# Shaping a nanobody against a YdhG-like protein

The surface we are looking at spans one face of a helix, several strands and the loops beside them, with aromatic side chains to pack against and lysines to pair with. It belongs to our target, a YdhG-like domain-containing protein from an unclassified Bacteroides, and the binder covering it is a 119-residue nanobody.

The target, possibly one domain of the full protein: MNDDPKVIEYINAAQSHQKEIMLTIRKMIFELVPDVGEAIKWGTPVYSRIKNICYMAAFKKHVTFAFYNGQMLKDPDGILEGTGKMMKHIKFKKIEDVDQEQIKKWILEGFYV

The starting nanobody: EVQLVESGGGLVQPGGSLRLSCAASGFTLEDYHMSWVRQAPGKGLEWVSYISDTSYIINYADSVKGRFTISRDNSKNTLYLQMNSLRAEDTASYYCARIDEDTGVPSVWGQGTLVTVSS

This is the structural model for those sequences.
């Protein structure tokens, strides 16, 4: 596991519901992408292979999970948000908002497709 | 109109200290994650420090950890960077930035304040 202690510090400093969401996302990433790079970049956890693929950030009311090249992800139901160029994100207010089946598909698409 | 205005830069000797200020207008600074970013002459942008909207999450680049302290005063709507034990390699224009809560990246920038560390 190629974990970064600074990311652990970030997650542990978050509020408990945000921490639970971030730990769940992190677990999915490491399970699906065992050779993933993990670092703090621009103040938040960033996950990479060759280039930056996704990141997450804890805010007062939600956790943002974002894909740098998110426009290329399969999203027929329009769940991903973002009016910009390539980046797409999703916001989670509570752990029940994390649809693990869908999130795992996007993680695989972002890192391997 | 949303604005960030940095101040407090100047010429300082190695080992010296400066306190940078970033006055925010047009929004409530308390509601946003904020960062300090610097650009040395002829170099790219280097992230320096980050403070979350709750102030529970504070982190620093390795190059400044232990020497710089980010803080804010919500009653004055102002972000600060206390810089101690300054070194020549800290010479840069320093920018404060408001982090977009949807994307998690900087979207509003100040014009910067120059810090020169020279003997």
């Amino acid at each position: 596991m190629n974990d970064d202690p600074k990311v652990i510090e970030y997650i542990n400093a978050a509020q408990s519901h945000q921490k639970e969401i971030m730990l769940t996302i992190r677990k999915m990433i490491f399970e699906l992408v065992p050779d993933v790079g993990e670092a703090i970049k621009w103040g938040t956890p960033v996950y990479s292979r060759i280039k930056n693929i996704c990141y997450m950030a804890a805010f007062k009311k939600h956790v943002t999970f974002a894909f740098y090249n998110g426009q290329m992800l399969k999203d027929p139901d329009g769940i991903l948000e973002g009016t910009g160029k390539m980046m797409k994100h999703i916001k989670f207010k509570k752990i029940e908002d994390v649809d693990q089946e869908q999130i795992k598909k996007w993680i695989l698409e972002g890192f391997y497709v | 109109e949303v604005q960030l205005v940095e101040s407090g830069g100047g010429l300082v000797q190695p080992g010296g200290s400066l306190r940078l200020s970033c006055a925010a207008s047009g929004f409530t600074l308390e509601d946003y994650h904020m960062s300090w970013v610097r650009q040395a002459p002829g170099k790219g942008l280097e992230w320096v420090s980050y403070i979350s909207d709750t102030s529970y999450i504070i982190n620093y680049a390795d190059s400044v950890k232990g020497r710089f302290t980010i803080s804010r005063d919500n009653s004055k709507n102002t972000l600060y960077l206390q810089m101690n034990s300054l070194r020549a390699e800290d010479t840069a224009s320093y920018y404060c930035a408001r982090i977009d809560e949807d994307t998690g990246v900087p979207s509003v920038w100040g014009q910067g304040t120059l810090v020169t560390v020279s003997s």

Numbering runs sequentially along each chain and follows no antibody scheme. All the structures and effects here come from computation, with nothing measured in a laboratory.

At the outset, the nanobody's framework rests against target Trp42. Of its binding loops, CDR1 meets target Phe59 and Lys60, CDR2 reaches the helix, and CDR3 lies along the strands. Each trial builds on the best design so far and is judged against it.

## 1. Y50D+D53L

We begin in CDR2, where Tyr50 rests on target Gly43 and Thr44, and Asp53 hydrogen-bonds to the backbone of target Lys60. Replacing both is expected to hurt badly. No reliable pose emerges, so lost ring packing and a lost hydrogen bond are only plausible causes. We keep the starting design.

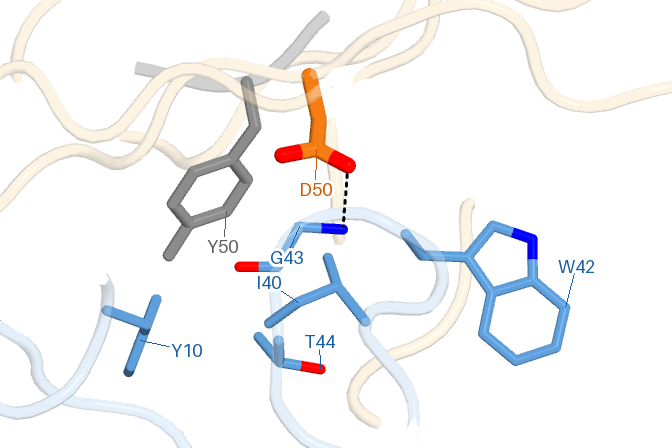
Y50D, with the old side chain in gray, the new one in orange, and target Tyr10, Trp42, Gly43 and Thr44 in blue. These views use one predicted model apiece and draw its polar contacts as dashes; a bond that most other predictions lack is treated as absent in the text.

## 2. D53G+T103I

Binder Asp53 gives up its side chain beside target Lys60, while Thr103 in CDR3, which touches target Met87 and bonds through its backbone to Tyr55, becomes isoleucine. Predicted affinity is much lower. The nanobody cannot be placed with confidence; glycine may loosen CDR2, or isoleucine may unsettle CDR3.

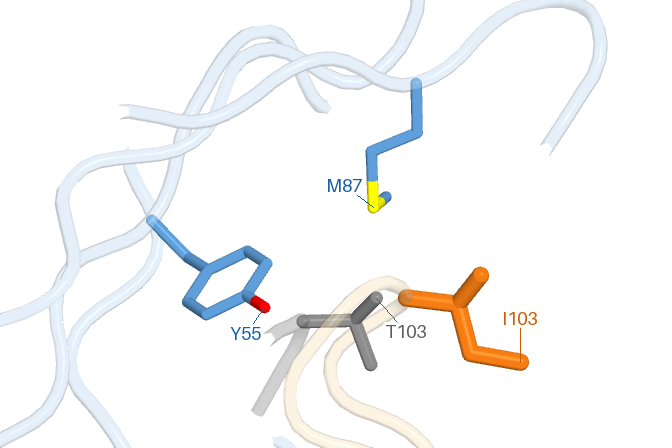
T103I beside target Tyr55 and Met87.

## 3. Y50W+G104I

Here two binder residues grow: Tyr50, over target Gly43 and Thr44, and Gly104, which only grazes target Tyr55 and Phe59. The pair is predicted to be harmful. The pose is uncertain, but there may be too little room for one or both larger side chains.

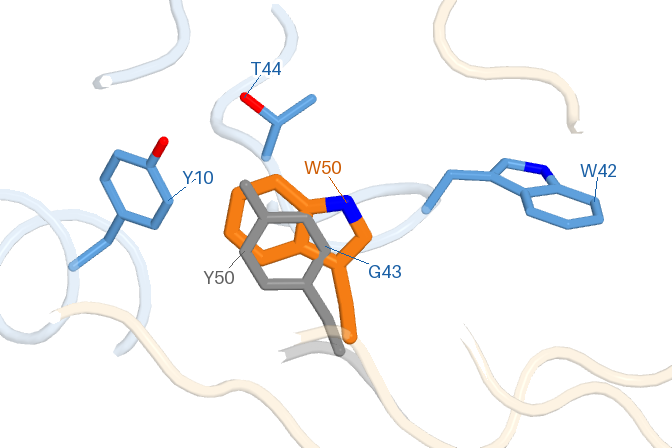
Y50W with target Tyr10, Trp42, Gly43 and Thr44.

## 4. Y56F+I57R

Now to the target's helix, where binder Tyr56 brushes target Ala13 and binder Ile57 sits against target Tyr10 and Ala13. These substitutions are expected to hurt a great deal. We have no trustworthy contacts to inspect, though a long, charged arginine seems a poor match for this largely nonpolar patch.

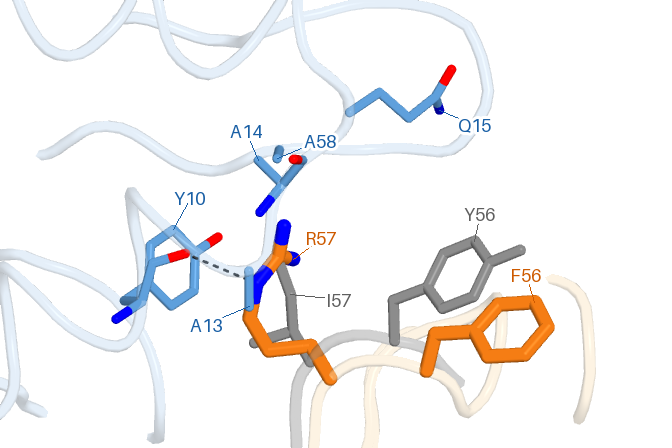
Y56F+I57R near target Tyr10, Ala13, Ala14 and Gln15.

## 5. N59Q+T103I

Asn59 in CDR2 hydrogen-bonds to the backbone of target Gly43, and binder Thr103 lies against target Met87. With both replaced, predicted affinity is far lower, and the binding geometry is unresolved. Glutamine's extra carbon could carry the amide past its partner, but T103I may equally be responsible.

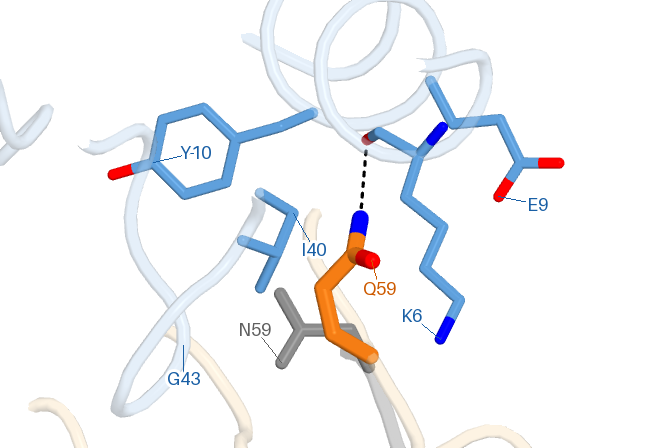
N59Q among target Lys6, Tyr10, Ile40 and Gly43.

## 6. D53Y+D102S

This trial replaces two binder aspartates: Asp53, at target Lys60, and Asp102, which forms a salt bridge with target Lys91. The change is predicted to be very harmful. Without a dependable pose, we can only suspect that negative charge is useful near these lysines.

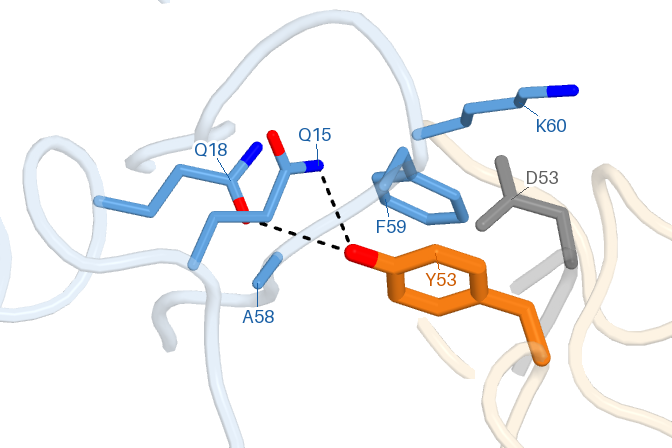
D53Y near target Gln15, Ala58, Phe59 and Lys60.

## 7. N59S+G104I

Binder Asn59, bonded to target Gly43, is shortened, and binder Gly104, at the edge of target Tyr55 and Phe59, gains a branched side chain. Together they are expected to hurt severely. No convincing complex appears. Serine may fall short of the target backbone, and isoleucine may crowd the rings.

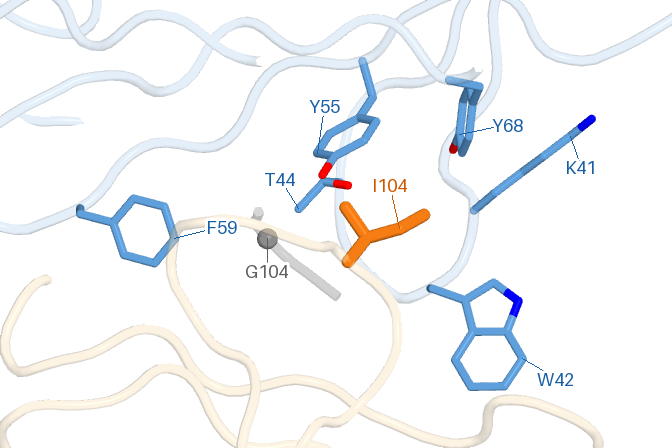
G104I laid onto the earlier design's pose, with target Trp42, Thr44, Tyr55 and Phe59.

## 8. E30Y+T103L

Glu30 in CDR1 makes only glancing contact with target Lys60, while binder Thr103 meets target Tyr55 and Met87. Predicted affinity is lower for this pair. The variant has no secure placement, so contacts cannot tell us which substitution costs more.

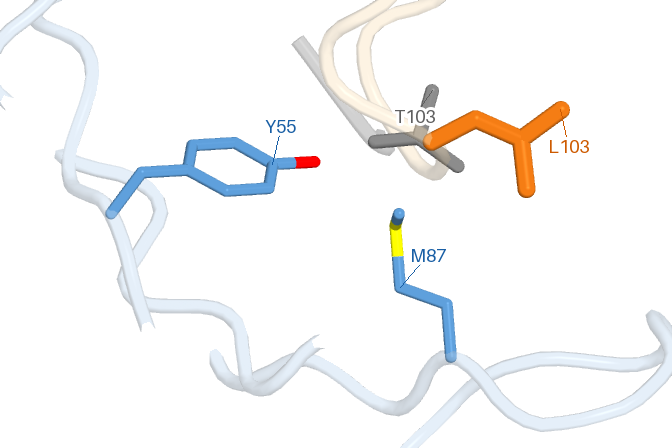
T103L superimposed on the earlier design's pose, beside target Tyr55 and Met87.

## 9. D53F+T103S

Phenylalanine replaces binder Asp53 at target Lys60, and binder Thr103 sheds a methyl group next to target Met87. This is predicted to be strongly harmful. The pose is in doubt, but phenylalanine cannot make aspartate's hydrogen bond, and serine may lack a shape that threonine supplies to the loop.

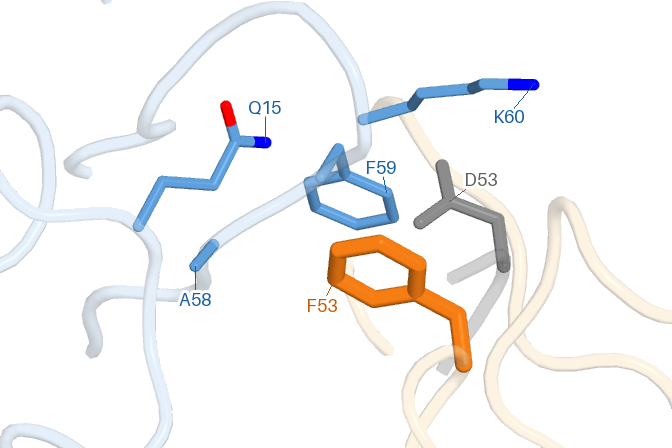
D53F facing target Gln15, Ala58, Phe59 and Lys60.

## 10. Y50N+D102M

These substitutions take the ring of binder Tyr50 from target Gly43 and Thr44, and the charge of binder Asp102 from target Lys91. They are expected to hurt. Either loss could explain it, with no reliable structure to decide between them. The starting nanobody remains the best design so far.

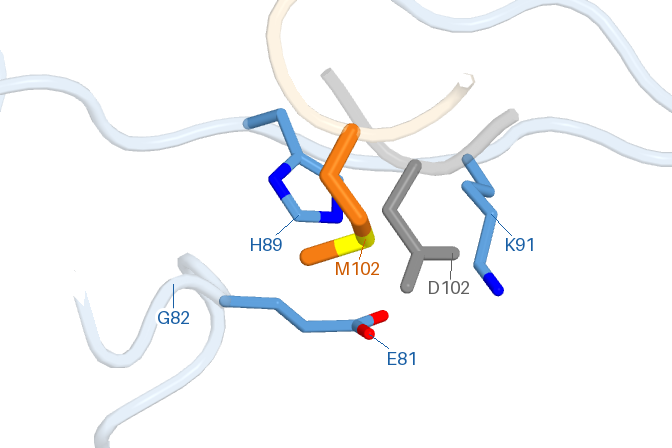
D102M overlaid on the earlier design's pose, with target Glu81, Gly82, His89 and Lys91.

## 11. Y56N+E101T

Binder Tyr56 skims target Ala13. Glu101 in CDR3 leans on target Phe59 and bonds through its backbone to target His62 and Thr64. With both replaced, predicted affinity is higher, and we carry the pair forward.

Binder Asn56 now hydrogen-bonds to the backbone of target Ala13, and Thr101 keeps the contacts with target Phe59 and His62. Some hydrogen bonds go, including binder Asp53 to target Lys60 and binder Asp102 to target His89. A short amide probably suits the end of the helix, though the two substitutions cannot be separated.

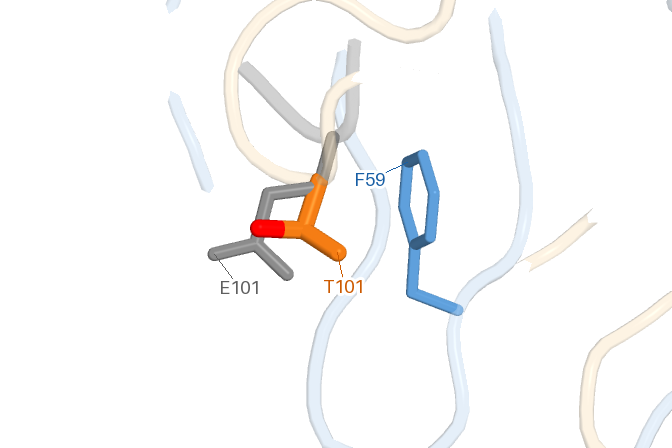
E101T against target Phe59.

## 12. T54G+G104A

Thr54 in CDR2 presses on target Lys60, and binder Gly104 hardly reaches target Tyr55, Ala57 and Phe59. The substitutions are expected to help greatly, and both join the best design so far.

Binder Ala104 sets its methyl group against target Phe59. Binder Gly54 makes little contact, but its neighbour Asp53 regains the bond to the backbone of target Lys60 and also meets Phe59. Framework Trp47 loses touch with target Ile40. Perhaps glycine lets CDR2 settle while alanine fills a gap too small for isoleucine.

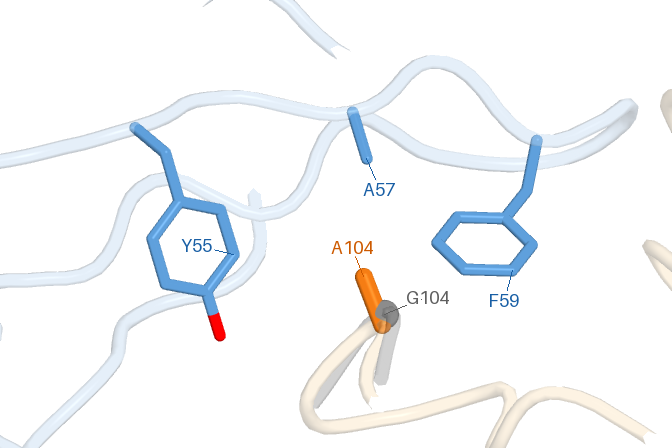
G104A with target Tyr55, Ala57 and Phe59.

## 13. D53H+D102L

Binder Asp53 now engages target Phe59 and Lys60, while Asp102 pairs with target Lys91 and bonds through its backbone to target Thr64. Exchanging them leaves predicted affinity far lower, with no credible pose. As in trial 6, removing both negative charges beside target lysines is a likely cause.

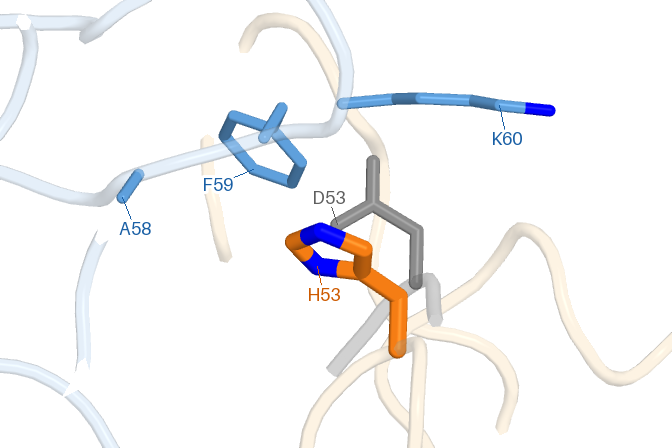
D53H beside target Ala58, Phe59 and Lys60.

## 14. H33S+A104P

His33 in CDR1 bonds to the backbone of target Ala58 and, like binder Ala104, contacts target Phe59. This pair is predicted to be harmless but brings no clear gain, so we leave it behind.

Binder Ser33 scarcely reaches target Phe59, and Pro104 lies against target Tyr55. Two CDR3 backbone hydrogen bonds disappear, while the gains include a salt bridge from binder Lys65 to target Glu9. The changes may simply cancel.

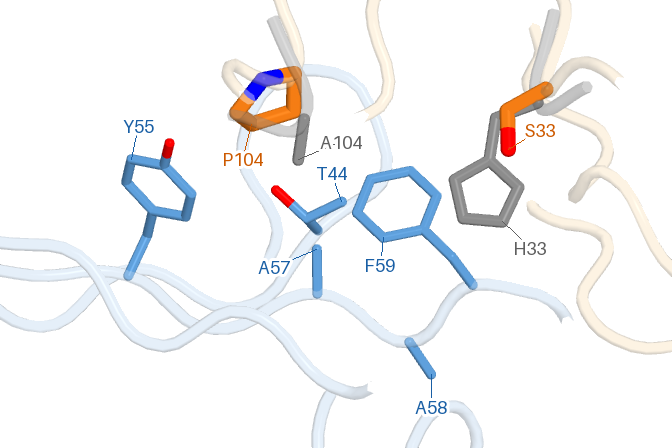
H33S+A104P around target Tyr55, Ala57, Ala58 and Phe59.

## 15. H33N+V105L

We return to binder His33, at target Ala58 and Phe59, along with Val105 in CDR3, which just brushes target Tyr55 and Met87. The combination is predicted to be helpful, and both substitutions stay.

Binder Asn33 preserves histidine's hydrogen bond and packing, and Leu105 nestles against target Tyr55 and Met87. Binder Tyr50 adds packing and a hydrogen bond with target Tyr10, and the backbone of Glu30 bonds to target Lys60. Leucine's longer reach is an appealing explanation, but the asparagine may contribute too.

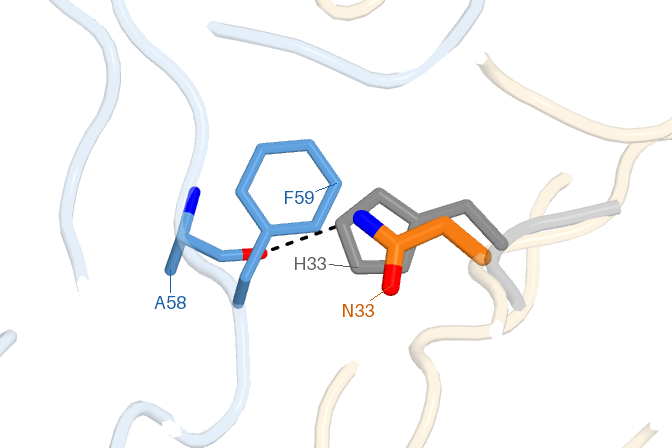
H33N next to target Ala58 and Phe59.

## 16. S35A+I57F

Binder Ser35 lightly touches target Trp42, and Ile57 covers target Tyr10, Ala13 and Ala14. Changing them is expected to hurt substantially.

Binder Ala35 has no consistent contact. Phe57 keeps target Tyr10 and Ala13 but trades Ala14 for Glu9, and binder Tyr50 loses its hold on target Tyr10. The ring may disturb the fit along the helix, outweighing gains such as a salt bridge from binder Asp31 to target Lys60.

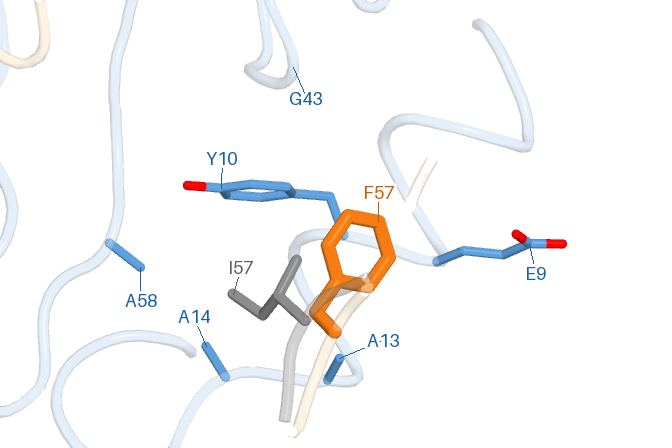
I57F with target Glu9, Tyr10, Ala13 and Ala14.

## 17. N33Y+T101Y

Binder Asn33 and Thr101 both touch target Phe59, and they hydrogen-bond to target Ala58 and His62, respectively. With tyrosine at both positions, predicted affinity is much lower.

Those contacts survive. Binder Tyr33 even adds a hydrogen bond to target Tyr10, and Tyr101 adds packing against target His62. However, binder Tyr50 leaves target Tyr10 for Trp42, suggesting that a large ring at position 33 displaces a useful neighbour.

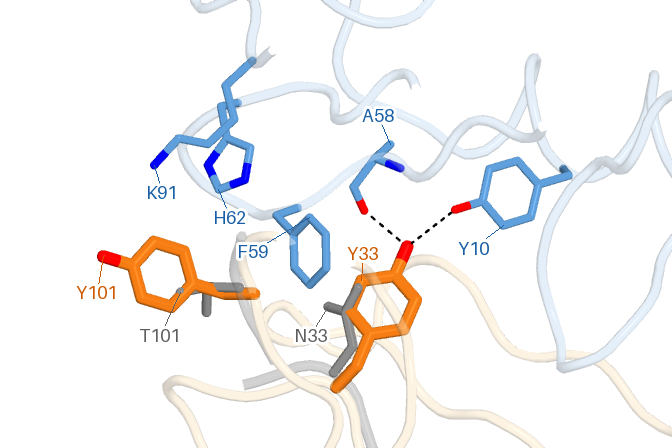
N33Y+T101Y among target Tyr10, Ala58, Phe59 and His62.

## 18. T101Y+P106V

Binder Thr101, at target Phe59 and His62, now changes alongside Pro106, which rests on target Trp42. Predicted affinity is about the same, and neither substitution is kept.

Binder Tyr101 again lies against target Phe59 and His62, and Val106 maintains the contact with target Trp42. Tyrosine thus seems tolerable at position 101, which points toward N33Y as the main trouble in trial 17.

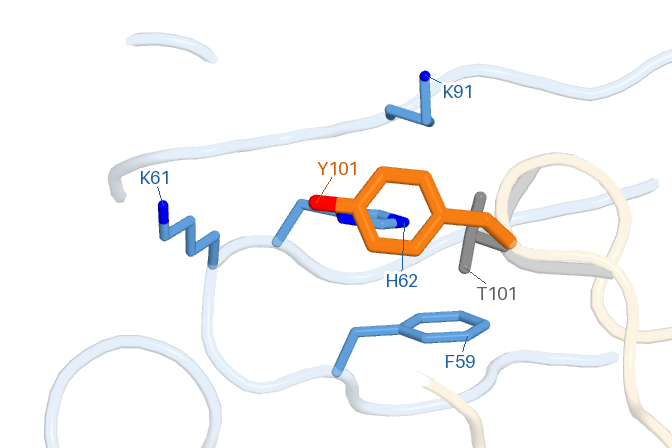
T101Y near target Phe59, Lys61, His62 and Lys91.

## What this target wants from a binder

The best design overall carries H33N+T54G+Y56N+E101T+G104A+V105L. Its interface is confidently modelled, and its predicted affinity is far higher than at the start.

Its sequence: EVQLVESGGGLVQPGGSLRLSCAASGFTLEDYNMSWVRQAPGKGLEWVSYISDGSNIINYADSVKGRFTISRDNSKNTLYLQMNSLRAEDTASYYCARIDTDTALPSVWGQGTLVTVSS

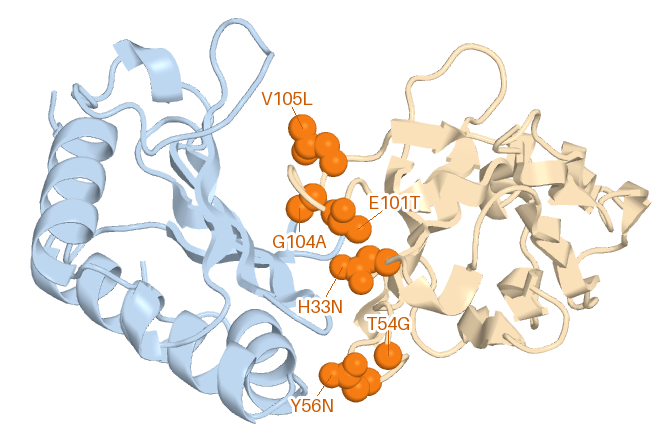
The whole final complex, with the target in pale blue, the binder in pale orange and the side chains that differ from the start as orange spheres.

Because substitutions come in pairs, preferences at single positions are inferences. The predictions favor keeping binder Asp53 at target Lys60, Asp102 at target Lys91, Asn59 at target Gly43 and Thr103 at target Tyr55. They also favor binder Tyr50 and Ile57 around target Tyr10. Nonpolar binder residues Val37, Leu45, Trp47, Pro106 and Trp109 surround target Trp42.

The predicted gains come with modest side chains: asparagines at binder positions 33 and 56 to bond to the target backbone, glycine at 54, threonine at 101 and alanine at 104 near target Phe59 and Lys60, and leucine at 105 to reach target Tyr55 and Met87.

The predictions argue against removing either aspartate, replacing binder Tyr50 or Thr103, or changing the length of binder Asn59. They also disfavor tyrosine at binder position 33, phenylalanine or arginine at 57, and isoleucine at 104, where added bulk seems to cost more than it brings.